The target is a Cetobacterium protein containing a dinitrogenase iron-molybdenum cofactor biosynthesis domain. The site was a largely hydrophobic patch between a strand and a helix, bordered by glycine-rich loops and charged side chains.

Target sequence: MKIAIVADNNKVSQHFGKAPGFFVYDGTNKTYYESIGHGAIPKQLKELGIDFVACGGIGEGAMNNLKEMNIKAFTGLEGFCDDIANGFFKQILVTGNSGCNSHDHSHHSHHSCNCKCGK

Starting antibody Fv: VH: QVQLQQPGAELVKPGASVKLSCKASGYDFLFSFIHWVKQRPGRGLEWIGRILPFFVLPAYNEKFKSKATLTVDKPSSTAYMALSSLTSADSAVYYCARTSGDGGYSPFYWGQGTTLTVSS VL: QAVVTQESALTTSPGETVTLTCRSSTGGAADGHYANWVQEKPDHLFTGLIGGDSSQIPGVPARFSGSLIGDKAALTITGGQTEDEAIYFCALWERSHIVFGGGTKLTVL

Backbone model:
Amino acid sequence: MKIAIVADNNKVSQHFGKAPGFFVYDGTNKTYYESIGHGAIPKQLKELGIDFVACGGIGEGAMNNLKEMNIKAFTGLEGFCDDIANGFFKQILVTGNSGCNSHDHSHHSHHSCNCKCGK
Amino acid sequence: QVQLQQPGAELVKPGASVKLSCKASGYDFLFSFIHWVKQRPGRGLEWIGRILPFFVLPAYNEKFKSKATLTVDKPSSTAYMALSSLTSADSAVYYCARTSGDGGYSPFYWGQGTTLTVSS
Amino acid sequence: QAVVTQESALTTSPGETVTLTCRSSTGGAADGHYANWVQEKPDHLFTGLIGGDSSQIPGVPARFSGSLIGDKAALTITGGQTEDEAIYFCALWERSHIVFGGGTKLTVL
């Protein structure tokens, strides 16, 4: 599963259509892609097979393009792109992981959960 | 059809805490913001904060950072706002409102509000 | 912190056109100020009218329209009706935060 984060340097872009590029995260790797022009990012995401994108601010035109391309957009985000990506993959792990939940059952110990299935 | 269900009223004592609920239906709960707004008579509307349920990442108006805590229960599509150390200044109508995840371009869909009364 | 200013009260008559305005104290930075318009009727009945892109919510009467006039966001009611008597709030999206205006009480006589 992959998420793109529209970026201005290492922070999530507040201006989707004017952003210089985006990072793509697959849970292990991070790859940067430059925008090929104003308003081009939705097409680039579609061609890369990206289903999720995160940004700060986005115009209606870009939002409509993403919707028509079946790309889910998380908007109104701010902060470092790596932190957003980490949050995304943590939430996928919690809600649809292949094994045990990783949450701790006790606040009095470092790790009390043994639900890691023999890990 | 977008619906946000809130309890009509809550009565609590000063110094206590309360957890106000907002049950959402008719849209994709995980991918839309839930906002919380305070209204007191003659004082207009104050934005308390918002949460994006998928990330469980709240953002707060600085005025409310020490008063309010926003959480969600994803399975029940319910957002919560906990208010701590209640005083008479916390007596107000509290609304949840939904916007899409498009950074404010979409309109607000409002809940009917919960009237909180803080009284001995 | 941004302050959002609206007219405190306006009076109109049925059939007349009236325009409500909304301005940010931060000078209406072009891409940073998206105005949403919300109607409050008696008993705290809040209804969204206009989205930040000036688009109209489905089911909102066509007489409501959003626009920009100079450095202000505007809500225009073309051919106002008696049921349009309400308080109208604008909300401006300032980065990740929302700031509400003080509201305009519209009286229709």

All structures and binding outcomes here were computational predictions, and none was measured. Numbering is sequential along each chain, with antibody residues marked heavy or light and unmarked residues belonging to the target.

Initially, heavy L52, heavy F54 and heavy F55 of CDR-H2 gathered around target F74, while CDR-H3 hydrogen-bonded to T75 and I58. Each variant was compared with its parent, the best design up to that point.

The first variant combined heavy D28→F and heavy F33→V in CDR-H1 with light R95→Y and light S96→D in CDR-L3. The aspartate had formed a salt bridge with K72, and the phenylalanine had rested on T75 and G76. The arginine had grazed E78, to which the serine hydrogen-bonded. Predicted binding was reduced, and no reliable pose emerged. Losing the salt bridge and placing an acid near E78 were both plausible costs.

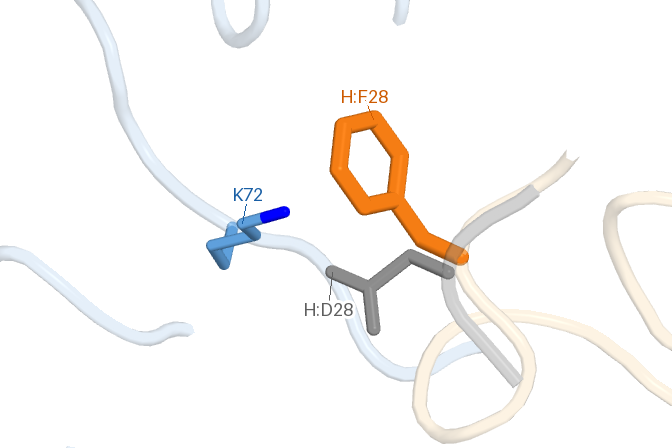
Heavy D28→F near K72, overlaid on the parent's pose, with the old side chain gray, the new one orange and target residues blue. Here and below, any dashes link polar atoms that lie close in one sampled model; a bond that most other predictions lack is treated as absent in the text.

Next came heavy F33→Y, at the contact with T75 and G76, and heavy L52→F, where leucine had lain against F74. The pair was expected to enhance affinity greatly and became the parent. In a shifted pose, heavy Y33 kept G76, heavy F52 reached L77 as well as F74, and heavy Y105 gained packing against G57. Heavy G101 and heavy D102 lost their backbone hydrogen bonds to T75. Broader hydrophobic coverage may have outweighed those losses, though neither change was tested alone.

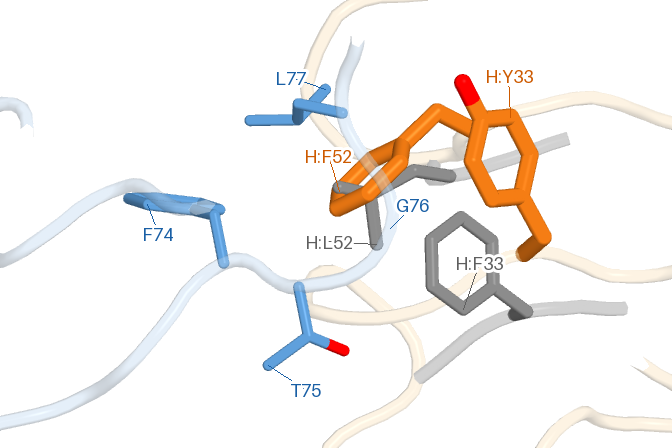
Heavy F33→Y and heavy L52→F beside F74, T75, G76 and L77.

Heavy F31→L and heavy F54→L replaced two rings, the first contacting target F52, K72 and F74, the second F74, F88, Q91 and I92. With them came heavy G103→D and light H33→R, at faint contacts with I58 and H15, respectively. This set was computed to be highly unfavorable, leaving the binding geometry uncertain. Leucine may have covered the helix less well than heavy F54, and aspartate may have constrained CDR-H3.

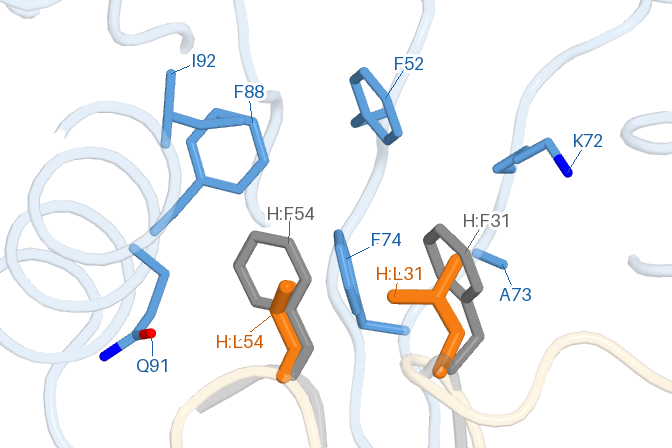
Heavy F54→L and heavy F31→L on the parent's pose, near target F52, K72, F74 and F88.

Another variant carried heavy D28→I, removing the partner of K72, and heavy F55→V, replacing a ring nestled among F74, L77, I84, G87 and F88. It also included heavy G103→E and light S55→Q, whose original residues had brushed I58 and E60. It was far inferior by the score and could not be placed with confidence. Valine was probably too short to fill the ring's pocket, although the other changes could also have contributed.

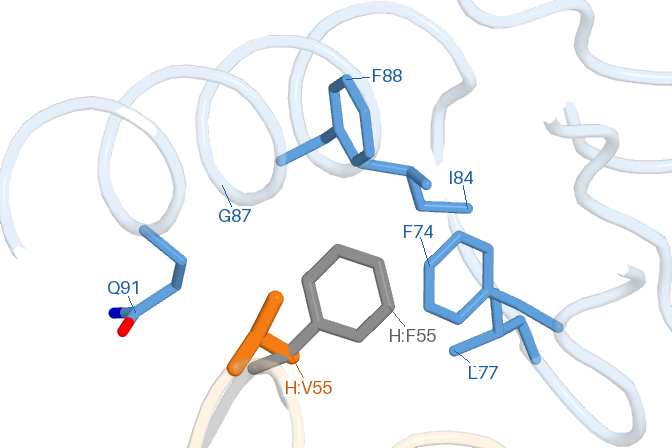
Heavy F55→V on the parent's pose, among F74, L77, I84, G87 and F88.

Within CDR-H2, heavy F52→V altered the contact with F74 and L77, while heavy F54→Y added a hydroxyl to the ring facing F74, F88, Q91 and I92. Predicted binding fell sharply. Without a trustworthy pose, either a gap beside L77 or a poorly accommodated hydroxyl remained a possible cause.

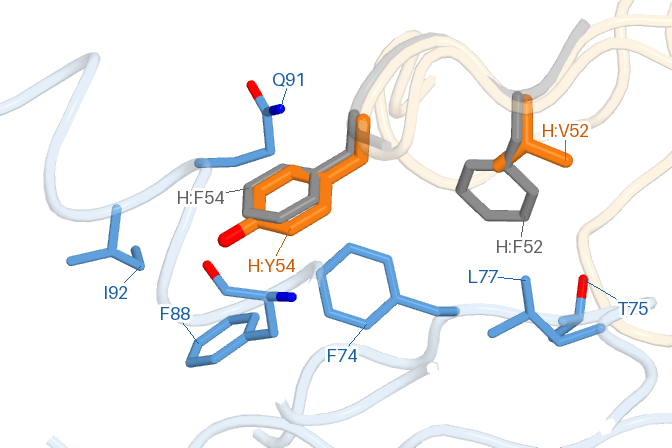
Heavy F54→Y and heavy F52→V on the parent's pose, with F74, L77, F88 and Q91.

Heavy G103→N was paired with light D53→Y in CDR-L2. The old residues had only skimmed I58 and E60, respectively. These changes were expected to hurt badly, and no dependable complex was obtained. Such slight contacts did not explain the result, but glycine can adopt backbone angles that the loop may have needed.

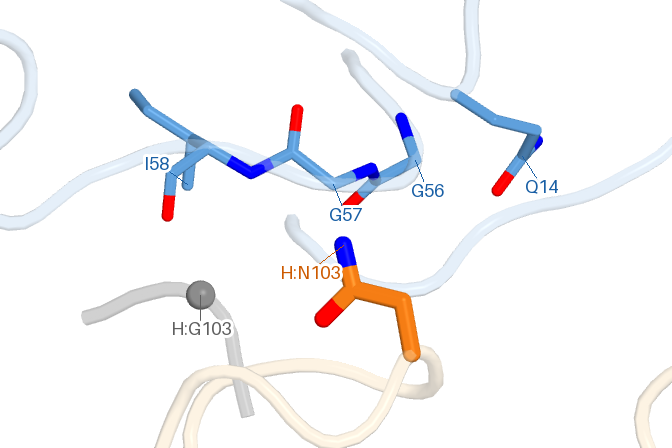
Heavy G103→N on the parent's pose, near Q14, G56, G57 and I58.

Heavy F31→I replaced the ring against target F52, K72 and F74, while heavy G101→S added a side chain at a marginal contact with M63 and T75. The computed effect was strongly unfavorable. New contacts could not be assigned reliably, so the cause stayed unclear, though branched isoleucine may have fitted poorly against the strand.

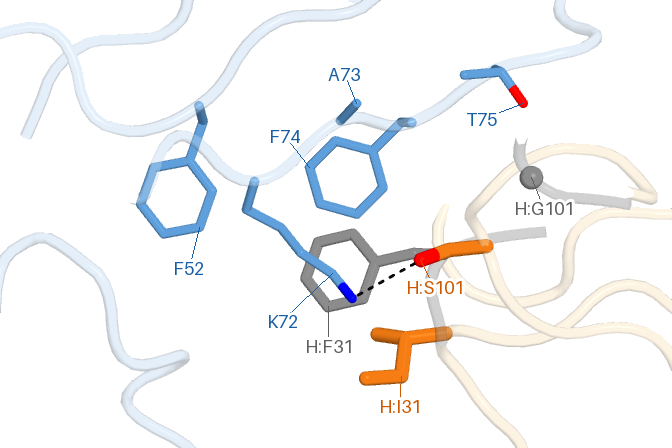
Heavy F31→I and heavy G101→S with target F52, K72, A73, F74 and T75.

Heavy D28→R reversed the charge paired with K72, and heavy F52→L restored leucine where the ring had touched F74 and L77. This variant was expected to reduce affinity substantially and had no well-defined pose. Repulsion from the lysine and reduced coverage of L77 were reasonable explanations.

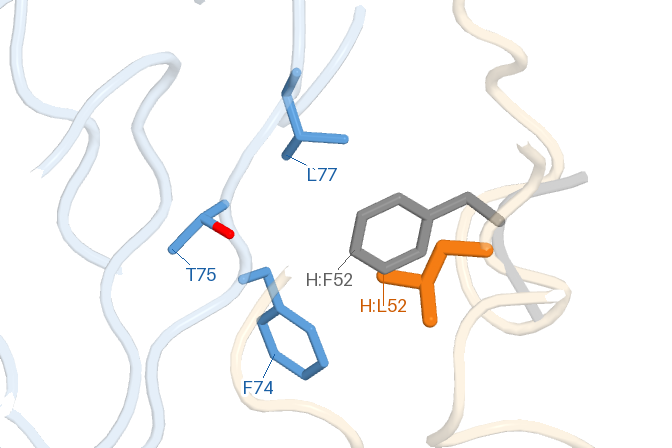
Heavy F52→L beside F74, T75 and L77.

Heavy F52→P and heavy F55→L changed two rings that shared F74 and L77, the latter also reaching I84, G87 and F88. By the score, the result was much inferior. Its placement was unresolved, but proline could have distorted CDR-H2, and leucine, though hydrophobic, lacked a ring's broad face.

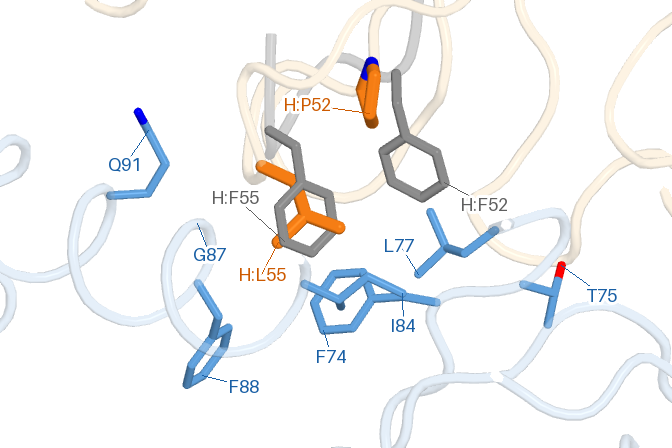
Heavy F55→L and heavy F52→P with F74, L77, I84 and F88.

The next variant put heavy F55→K at that same pocket and heavy Y105→S where tyrosine had lain against G56 and G57, hydrogen-bonding to the latter's backbone. Predicted binding was greatly reduced, with no convincing bound arrangement. Burying a charge would likely have been costly, and serine offered little surface to the glycine loop.

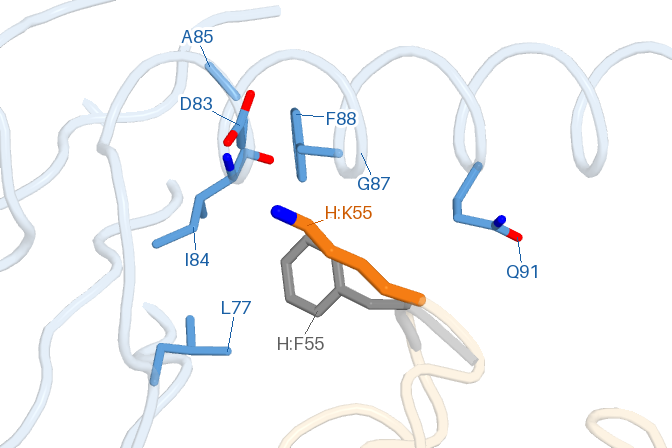
Heavy F55→K on the parent's pose, near L77, D83, I84 and F88.

Heavy F54→L and heavy F55→G removed the adjacent rings spanning F74 and the helix around F88. Alongside them, heavy S100→N and light W93→H changed residues with no consistent target contact. The combination was expected to hurt severely and yielded no credible pose, most simply explained by the loss of so much hydrophobic surface.

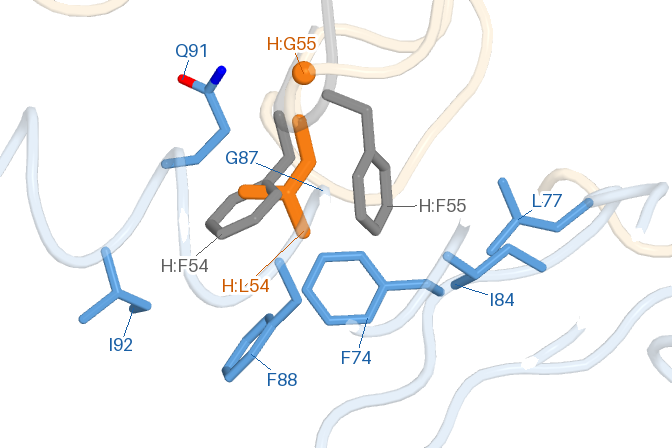
Heavy F54→L and heavy F55→G on the parent's pose, with F74, L77, I84, F88 and I92.

Heavy F31→S replaced the ring contacting target F52, K72 and F74, and light S96→R replaced a hydrogen-bond partner of E78. Predicted binding improved, and both changes were carried forward. Heavy S31 made a backbone-to-backbone hydrogen bond with T75, light R96 only grazed E78, and heavy Y105 lost its packing against G57. The small serine may have let the backbones approach more closely than leucine or isoleucine would, although attraction between arginine and E78 could also have helped.

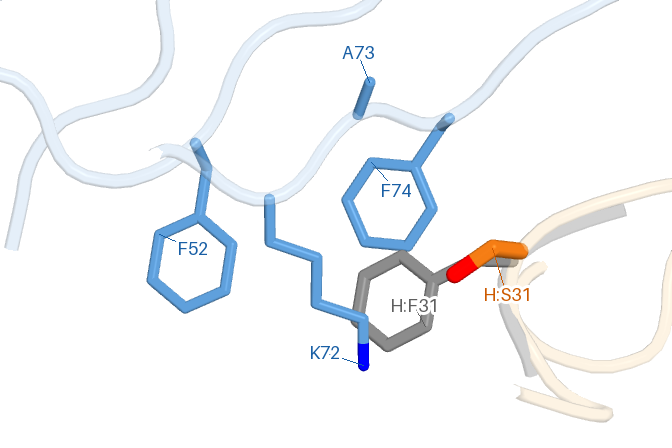
Heavy F31→S beside target F52, K72, A73 and F74.

On this parent, heavy V56→G and light W93→K altered glancing contacts with Q91 and E78, respectively. They were computed to be very unfavorable, and the pose became uncertain. The contacts offered little explanation, though either original residue might have supported its loop's shape.

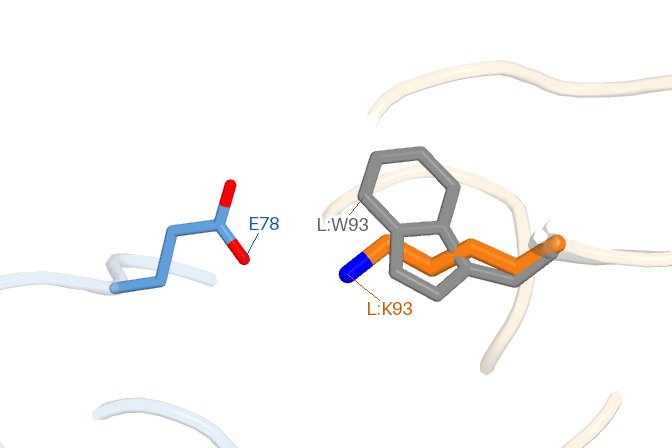
Light W93→K on the parent's pose, near E78.

Heavy F55→Y added a hydroxyl among F74, L77, I84, G87 and F88, while heavy G103→P replaced a glycine loosely touching G56, G57, I58 and G76. A large reduction in affinity was expected. No reliable structure showed why, but the pocket may have excluded the hydroxyl, or proline may have forced an unsuitable turn.

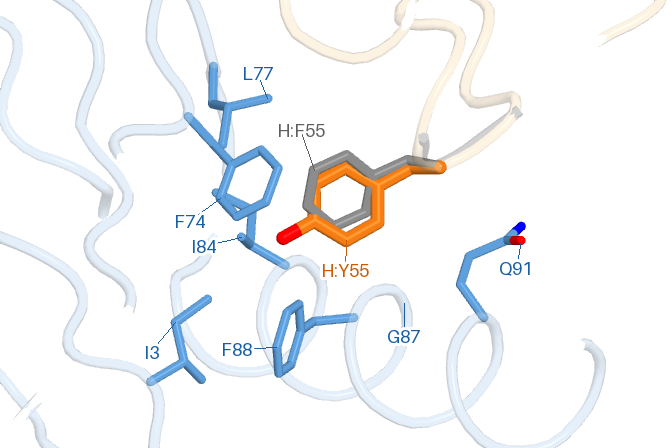
Heavy F55→Y among I3, F74, L77, I84, G87 and F88.

Heavy V56→L and heavy G101→E enlarged residues that had just reached Q91 and T75, respectively. They came with light R95→N and light I98→Q, at positions lacking persistent target contact. This variant was superior by the score and became the parent. Heavy L56 packed against Q91 and heavy E101 formed a salt bridge with K67, while the two new light residues still made no lasting contact. Elsewhere, heavy D102 gained a backbone-to-backbone hydrogen bond with I58, and light R96 a salt bridge with E78. These additions around the rim probably helped, though no single change could be credited.

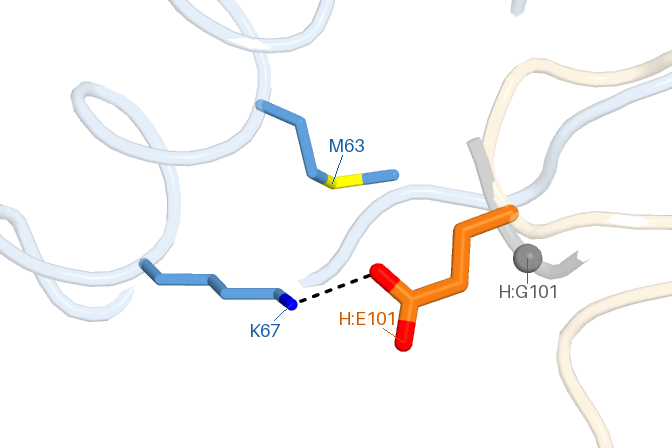
Heavy G101→E with M63 and K67.

That variant was the best overall, with predicted binding far improved over the start and a confidently modelled interface. It carried heavy F31→S, heavy F33→Y, heavy L52→F, heavy V56→L, heavy G101→E, light R95→N, light S96→R and light I98→Q.

Final sequence: VH: QVQLQQPGAELVKPGASVKLSCKASGYDFLSSYIHWVKQRPGRGLEWIGRIFPFFLLPAYNEKFKSKATLTVDKPSSTAYMALSSLTSADSAVYYCARTSEDGGYSPFYWGQGTTLTVSS VL: QAVVTQESALTTSPGETVTLTCRSSTGGAADGHYANWVQEKPDHLFTGLIGGDSSQIPGVPARFSGSLIGDKAALTITGGQTEDEAIYFCALWENRHQVFGGGTKLTVL

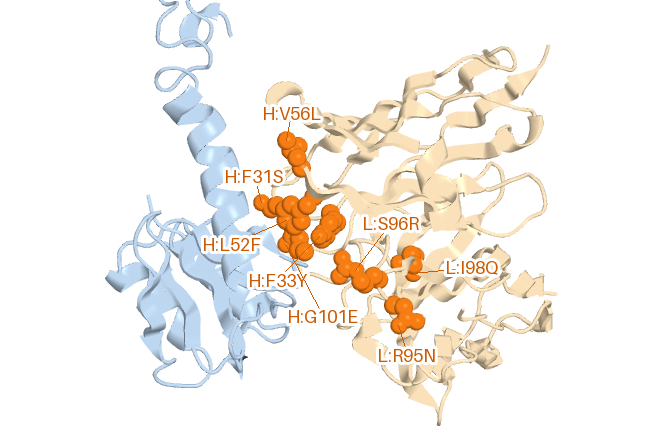
The whole final complex, with the target pale blue, the binder pale orange and side chains differing from the start as orange spheres.

For this target, the predictions favored a core of three phenylalanines around F74, with heavy F52 reaching L77, heavy F54 reaching F88 and Q91, and heavy F55 filling the pocket by I84. Around it they favored complementary charges: heavy D28 for K72, heavy E101 for K67, and heavy R50 and light R96 for E78. The preferred design also placed small heavy S31 against the strand, aromatic heavy Y33 over G76, aliphatic heavy L56 against Q91, and heavy Y105 within hydrogen-bonding reach of Q14.

Because changes always came in groups, the warnings for individual positions are inferences. The predictions argued against shrinking the core rings or making them polar, removing the acid opposite K72, and replacing heavy G103 or light W93, which may have mattered more for loop shape than for direct contact.